# Side-chain swaps in a nanobody modelled against an Ignavibacteriales protein

The starting design was a nanobody (VHH) seated on the strands and an adjoining loop of its target, a T9SS C-terminal target domain-containing protein from Ignavibacteriales.

Target sequence: MFIDDIELSMDVSSDVRDDVNINSFELKQNYPNPFNPSTVISYSIPQNAFVTLKVYNILGNEVSTLVNEQKAAGNYSVTFNASQLSTGIYFYTLQSGNYSETKKLILMK

Starting nanobody: QVQLVETGGGLVQPGGSLRLSCTASGFIFSRNVMTWYRQAPGKQRELVAVIDSDGSFTNYTDSVRGRFTISRDNTKNMVYLQMNSLKPEDTAVYYCNVFAGSSWGQGTQVTVSS

Computed backbone of the complex, before any changes:
Amino acid sequence: MFIDDIELSMDVSSDVRDDVNINSFELKQNYPNPFNPSTVISYSIPQNAFVTLKVYNILGNEVSTLVNEQKAAGNYSVTFNASQLSTGIYFYTLQSGNYSETKKLILMK
Amino acid sequence: QVQLVETGGGLVQPGGSLRLSCTASGFIFSRNVMTWYRQAPGKQRELVAVIDSDGSFTNYTDSVRGRFTISRDNTKNMVYLQMNSLKPEDTAVYYCNVFAGSSWGQGTQVTVSS
């Protein structure tokens, strides 16, 4: 579930190096960062799975849900609009099954 | 499965110091934000400190700012909490976790009394 290599790549294309990124979950740093008031969060899903992507303040309270659905394998992007939030640091977490990854985003209004 | 083991608690007099340690496994430690929480009897668990994945950002609840320092060692999958100038109100069970994590260790008891 964590790191891949090789094994078990499936039937998909052999254009391999980009395909290797699709063989694992990945949460990328949002861009732009810092941002105002919108930023793009990109992520990868290696197989059909139920996925959540949520944003939290530094106290751990959820302030937004960006993704909460079944997703096929692929690379994805979602726009986070923080126009209703205050300047500060927030965390965003991509979760699916046993996978979880959290990164920091910086809102500067 | 996520596993978190907290150590380093104990009984200490006001003004004393303790260093807590947390060993973490079951997730990619170096890609995750880590936290310390505490829970006093009869109270809700509260966030104490947070540290981002490479350690470049830290933050603290106001009651411990300037007295506690969170740090991490990504080569050992460990997170630490240095607690200085301890006060009776710091008495609690202390827990580490991955940010927004739902699995908890047993915690380590810190008791500050004269």
């Amino acid at each position: 579930m964590f790191i891949d290599d090789i094994e078990l790549s499936m039937d998909v294309s052999s254009d391999v190096r980009d395909d290797v990124n699709i063989n694992s979950f990945e949460l990328k740093q949002n861009y732009p960062n810092p941002f105002n008031p919108s930023t793009v969060i990109s992520y990868s899903i290696p197989q059909n799975a139920f996925v959540t992507l949520k944003v939290y303040n530094i106290l751990g309270n959820e302030v937004s849900t960006l993704v909460n659905e079944q997703k096929a394998a692929g690379n994805y992007s979602v726009t986070f609009n923080a126009s209703q939030l205050s300047t500060g640091i927030y965390f965003y977490t991509l979760q699916s099954g046993n996978y979880s990854e959290t990164k920091k985003l910086i809102l500067m209004k | 499965q996520v596993q978190l083991v907290e150590t380093g608690g104990g009984l200490v007099q006001p003004g004393g110091s303790l260093r807590l340690s947390c060993t973490a496994s079951g997730f990619i430690f170096s890609r995750n934000v880590m936290t310390w929480y505490r829970q006093a009897p009869g109270k809700q668990r509260e966030l104490v400190a947070v540290i981002d994945s490479d350690g470049s950002f830290t933050n603290y609840t106001d009651s411990v700012r300037g007295r506690f320092t969170i740090s991490r060692d990504n080569t050992k999958n460990m997170v630490y909490l240095q607690m200085n100038s301890l006060k009776p109100e710091d008495t609690a069970v202390y827990y580490c976790n991955v940010f927004a994590g739902s699995s908890w260790g047993q915690g380590t008891q810190v008791t500050v009394s004269s």

All structures and binding effects here were computed and would need experiments to confirm them. Numbering is sequential along each chain and follows no antibody scheme.

In CDR1, Arg31 formed a salt bridge with target Glu101, and Asn32 hydrogen-bonded to the target backbone at Ser100 and Thr102. Val33 of CDR1, Val50 and Phe57 of CDR2, and Phe99 of CDR3 gathered around target Phe91. Binder Asp52 paired with target Lys104, and binder Ala100 rested on target Tyr56. Every swap was made in the binder, starting from the best design so far, called the working design.

## Candidate 1

With Asn59 to Asp and Phe99 to Ile, the predicted interaction was essentially undisturbed. Asp59 leaned more firmly on target Ile58, while Ile99 lost target Tyr56 but kept Gly60, Phe91 and Thr102. An aliphatic side chain could apparently do much of the ring's work. Neither swap was kept.

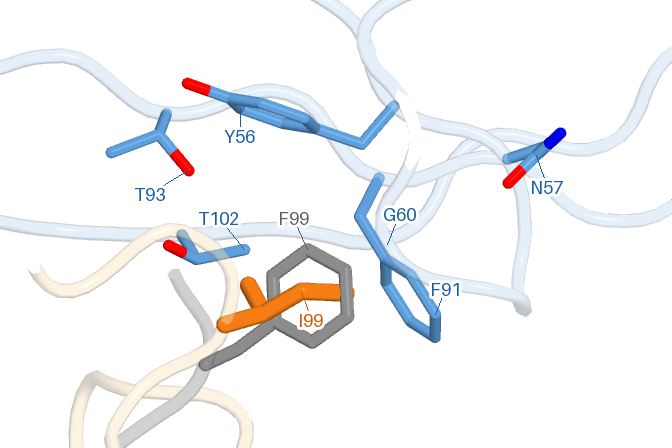
Phe99 to Ile near target Tyr56, Phe91 and Thr102, with the old side chain gray, the new one orange and target residues blue. The close-ups each come from a single predicted structure, whose polar contacts are dashed; the description keeps to bonds found in a majority of the models.

## Candidate 2

Arg31 to Ser, Val33 to Glu and Val50 to Ile read as a large loss in predicted affinity and were discarded. The candidate could not be placed reliably on the target. Removing the salt bridge to target Glu101 and putting a charge against nonpolar target Phe91 were possible causes, but no swap was isolated.

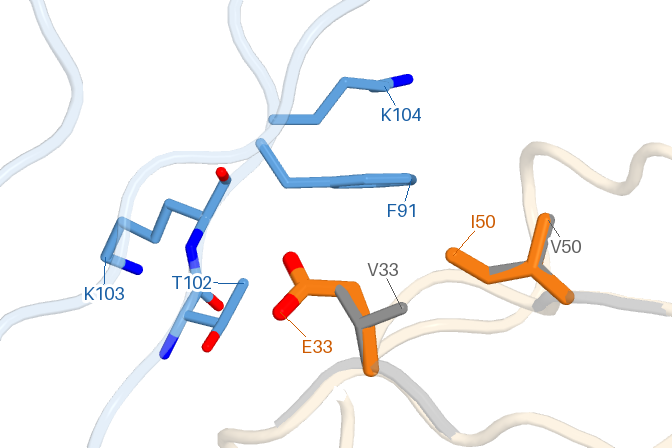
Val33 to Glu and Val50 to Ile, laid onto the earlier pose near target Phe91 and Thr102.

## Candidate 3

The variant with Gly26 to Val, Phe57 to Ile and Phe99 to Trp lost predicted affinity and was dropped. Ile57 no longer reached target Phe91, and Trp99 traded target Thr102 for Ile58. Position 26 stayed off the target, although binder Phe27 gained target Tyr99. Poorer packing at 57 or 99 may have been responsible.

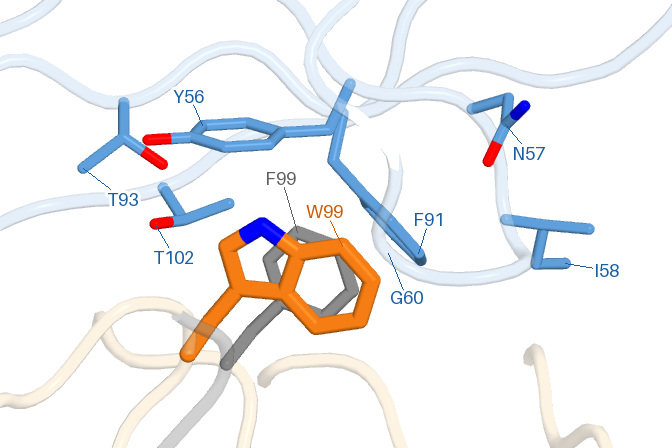
Phe99 to Trp among target Tyr56, Ile58, Phe91 and Thr102.

## Candidate 4

After Gly26 to Tyr and Asn59 to Thr, the modelled interaction was about as strong as before. Tyr26 found no lasting partner, and Thr59 only grazed target Ile58, as asparagine had. Binder Val33 picked up target Lys103 without evident benefit, and the working design stood.

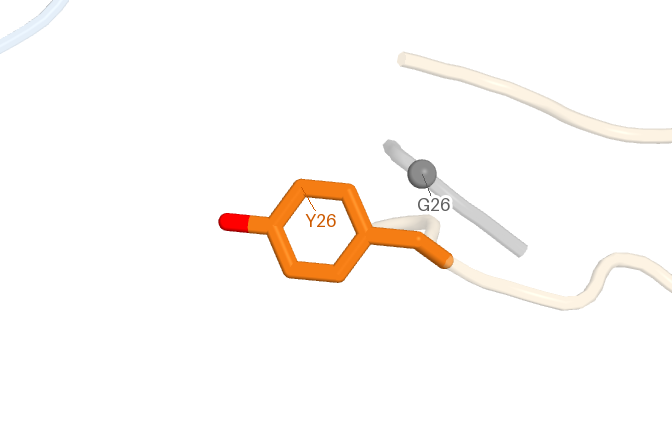
Gly26 to Tyr, with the old binder laid onto the new pose and no target residue close enough to draw.

## Candidate 5

Gly26 to Ala made no real difference to predicted affinity and was not adopted. Neither residue engaged the target, in keeping with a position outside the interface.

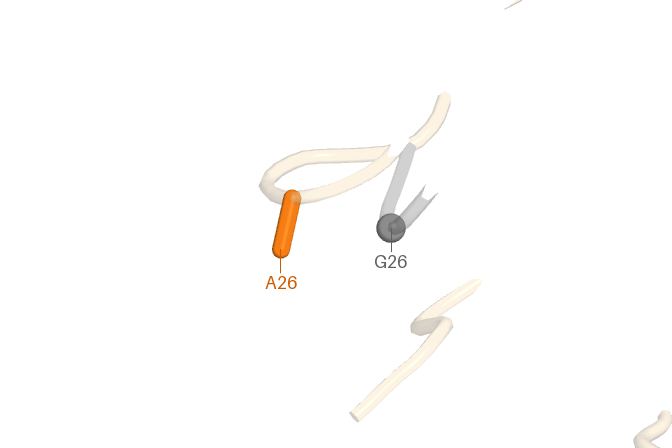
Gly26 to Ala, with no target residue close enough to draw.

## Candidate 6

Asn32 to Lys with Phe99 to Ser gave a large loss in predicted affinity, and both were dropped. No dependable binding geometry emerged. Serine was probably too small and polar to replace a ring lying against target Tyr56 and Phe91, though lysine may also have disrupted the hydrogen bonds to the target backbone.

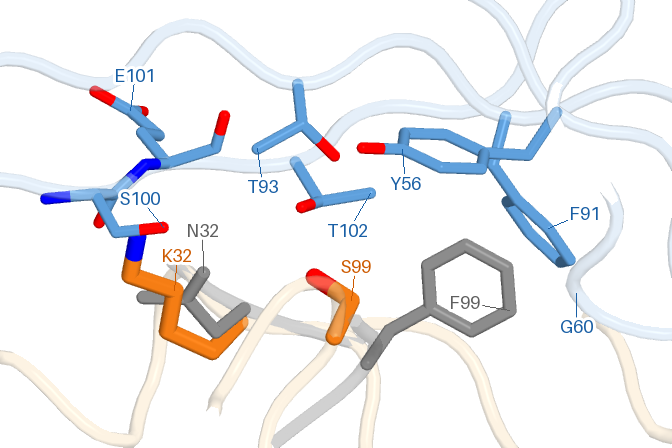
Phe99 to Ser and Asn32 to Lys, laid onto the earlier pose near target Tyr56, Phe91, Ser100 and Thr102.

## Candidate 7

Through Val33 to Pro, Phe57 to Trp and Ala100 to Leu, the predicted interaction was reinforced. Pro33 kept valine's contacts with target Phe91 and Thr102. Trp57 added target Ile58, and Leu100 extended from target Tyr56 to Gly60 and Thr93. Binder Asn32 also gained a hydrogen bond to target Thr102. Broader nonpolar packing plausibly helped, although no single swap could be credited. All three entered the working design.

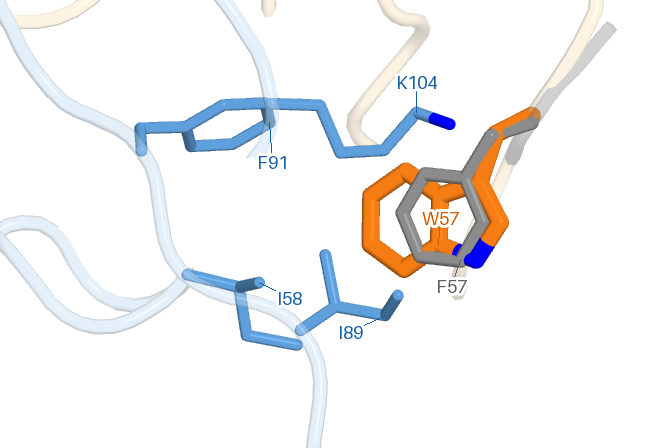
Phe57 to Trp beside target Ile58, Ile89, Phe91 and Lys104.

## Candidate 8

Pro33 to Phe registered as a large loss in computed affinity and was rejected. Proline had sat against target Phe91 and Thr102, whereas the phenylalanine variant found no convincing placement. The site probably lacked room for a bulky aromatic ring.

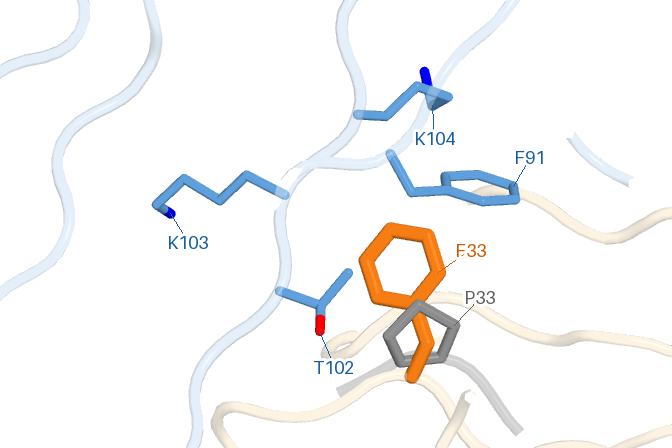
Pro33 to Phe near target Phe91 and Thr102.

## Candidate 9

The Leu100 to Ser variant lost predicted affinity, so leucine stayed. Serine retained target Tyr56 but not Gly60 or Thr93, and binder Phe99 slipped off target Thr102. This isolated swap suggested that leucine's nonpolar reach mattered.

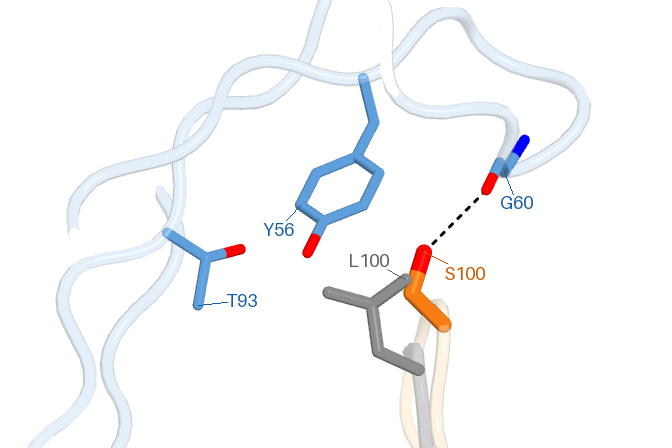
Leu100 to Ser beside target Tyr56, Gly60 and Thr93.

## Candidate 10

With Arg31 to Asn and Trp57 to Phe, the predicted interaction held roughly level, and the working design stood. Asn31 gave up the salt bridge but still lay against target Glu101 and kept a backbone hydrogen bond to target Thr102. Phe57 reached the same residues as tryptophan. Binder Asn32 lost a bond to target Thr102, while binder Asp52 and Ser56 gained target Phe91 and Lys104, respectively. Neither the salt bridge nor the larger ring appeared essential, although effects could have cancelled.

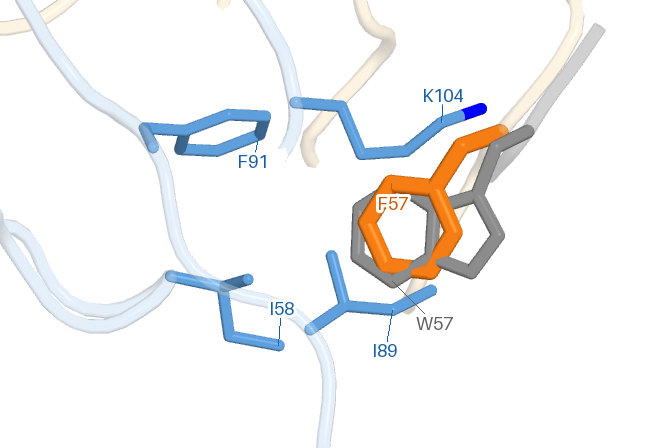
Trp57 to Phe beside target Ile58, Ile89, Phe91 and Lys104.

## Candidate 11

Asn32 to Arg read as a gain in predicted affinity and was carried forward. Asparagine's hydrogen bonds to target Ser100 and Thr102 gave way to packing against Ser100, while binder Ser53 bonded to the backbone of target Thr102. The loops may have settled more favorably, but these contacts did not clearly explain the gain.

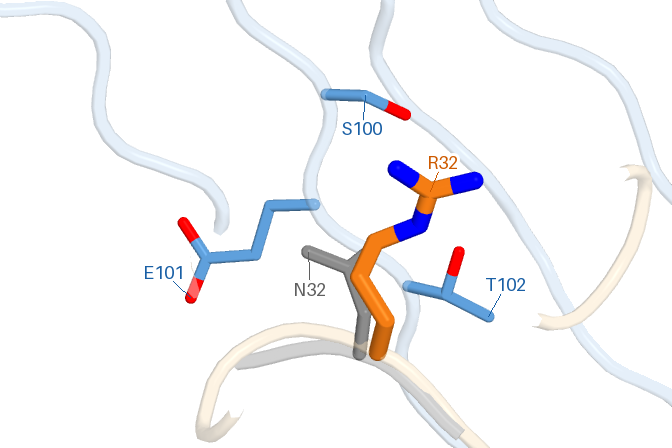
Asn32 to Arg along target Ser100, Glu101 and Thr102.

## Candidate 12

The Arg31 to Leu variant gained predicted affinity and became the working design. Leucine forfeited the salt bridge yet preserved packing against target Glu101 and the backbone bond to target Thr102. Binder Asp52 also lost packing against target Lys104. No new contact explained the improvement. Exposed salt bridges often contribute little because water competes for both charges, which may be why this one was dispensable.

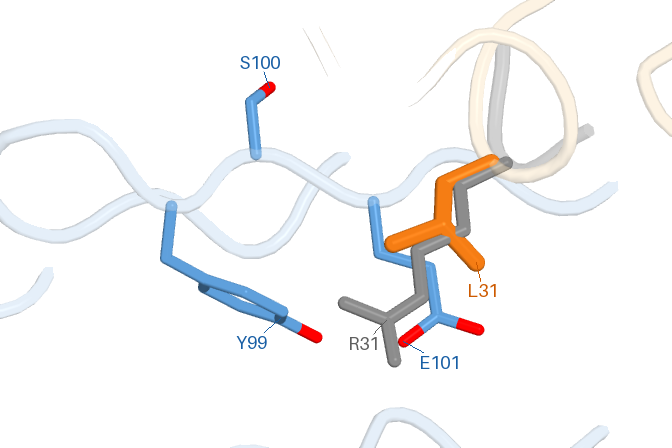
Arg31 to Leu near target Tyr99, Ser100 and Glu101.

## Candidate 13

Owing to Asp52 to Tyr and Ser53 to Thr, the modelled interaction was strengthened, and both were kept. Aspartate had touched target Phe91 and formed a salt bridge with Lys104. Tyrosine instead lay against target Phe91, Lys103 and Lys104 and hydrogen-bonded to the Lys104 backbone. Thr53 lost serine's bond to target Thr102. The long hydrocarbon stems of lysines can cradle an aromatic ring, which may have helped, but the swaps were not tested separately.

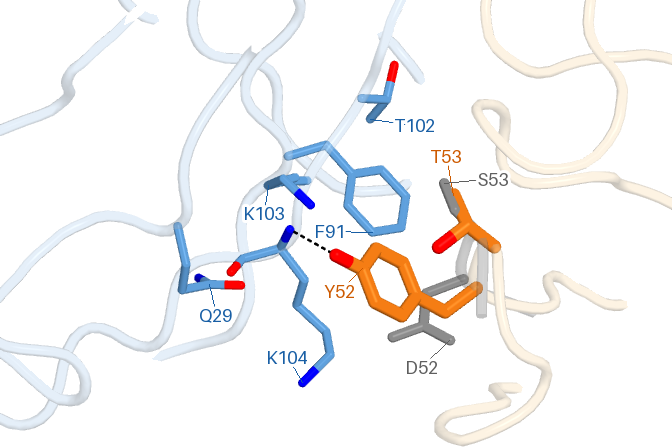
Asp52 to Tyr and Ser53 to Thr near target Phe91, Thr102, Lys103 and Lys104.

## Candidate 14

Tyr52 to Phe and Phe99 to Asn came out as a large loss in predicted affinity and were discarded. Phe52 kept the ring's packing but, lacking a hydroxyl, lost the bond to target Lys104. Asn99 retained only target Phe91, releasing Tyr56, Gly60 and Thr102. Either loss could have contributed, and a new bond from binder Arg32 to target Ser100 did not compensate.

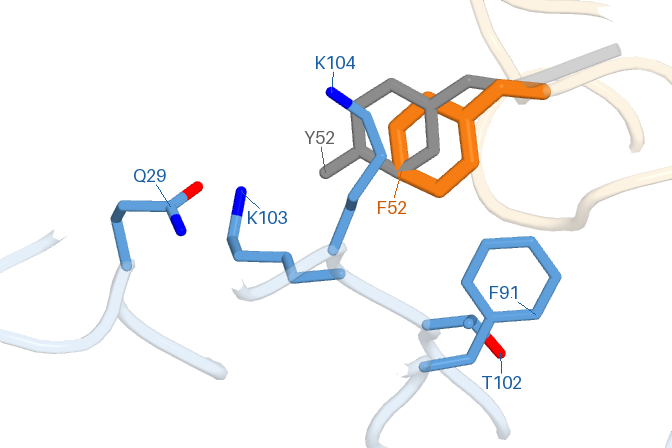
Tyr52 to Phe beside target Phe91, Lys103 and Lys104.

## Candidate 15

Tyr52 to Asp with Leu100 to Gly gave a steep fall in computed affinity, and neither was retained. Asp52 merely brushed target Phe91 and Lys104, Gly100 held none of leucine's contacts, and binder Asn59 left target Ile58. Losing so much packing apparently outweighed the new contacts of binder Arg32 along target Ser100 to Thr102.

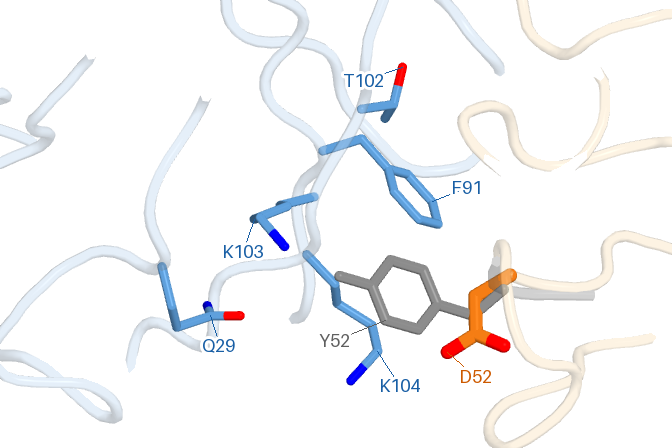
Tyr52 to Asp beside target Phe91, Lys103 and Lys104.

## Candidate 16

After Asn59 to Gly, the predicted interaction was little changed, and asparagine stayed. The contact with target Ile58 disappeared, suggesting that it had contributed little.

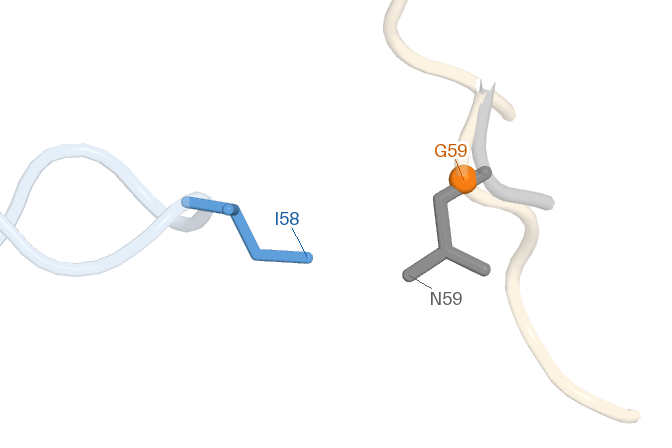
Asn59 to Gly near target Ile58.

## Candidate 17

Thr53 to Ala and Phe99 to Gln amounted to a large loss in predicted affinity and were rejected. Ala53 surrendered only a marginal contact with target Thr102, whereas Gln99 lost target Tyr56, Gly60 and Thr102. Binder Arg32 again gained contacts along target Ser100 to Thr102. The result echoed the other polar swaps at 99, although each had come with a second change.

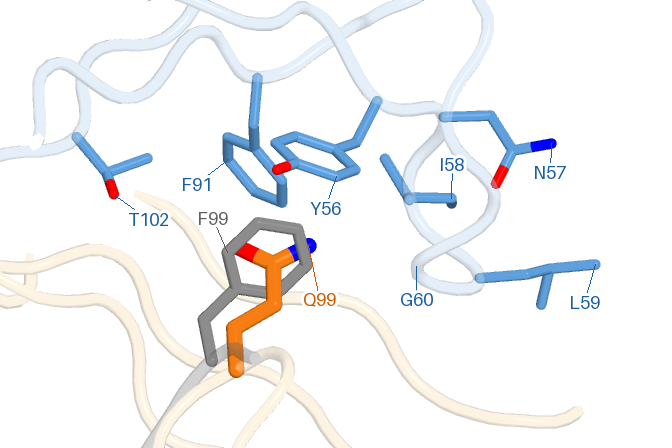
Phe99 to Gln among target Tyr56, Gly60, Phe91 and Thr102.

## The final design and the target's preferences

Candidate 13 was the best overall, with far better predicted binding than the start. It carried the new residues Leu31, Arg32, Pro33, Tyr52, Thr53, Trp57 and Leu100.

Final nanobody: QVQLVETGGGLVQPGGSLRLSCTASGFIFSLRPMTWYRQAPGKQRELVAVIYTDGSWTNYTDSVRGRFTISRDNTKNMVYLQMNSLKPEDTAVYYCNVFLGSSWGQGTQVTVSS

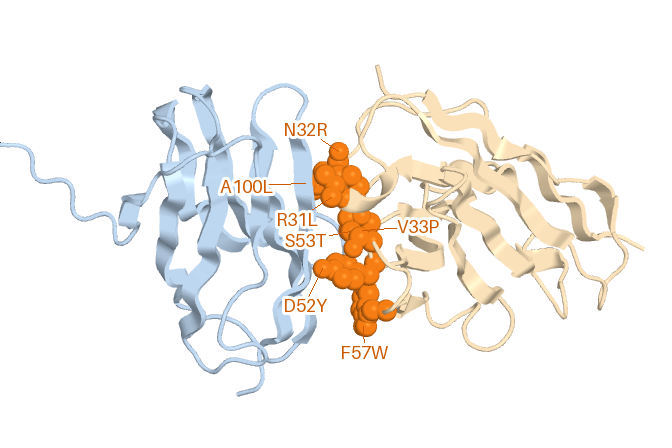
The final complex, with the target pale blue, the binder pale orange and side chains that differ from the start as orange spheres.

The predictions favored nonpolar coverage of target Phe91 and the nearby surface around Tyr56, Gly60 and Ile89. In the binder, this meant a compact proline or valine at 33, the retained Val50, an aromatic ring at 57, phenylalanine or perhaps isoleucine at 99, and leucine at 100. Along the target strand from Ser100 to Lys104, they favored binder Leu31, Arg32 and Tyr52, which together offered packing and hydrogen bonds to the target backbone in place of the original salt bridges.

Binder positions 26 and 59 appeared to offer little. The predictions argued against a bulky ring at 33, small side chains in place of Leu100 and, on the evidence of combined swaps, a charge at 33 or a polar residue at 99.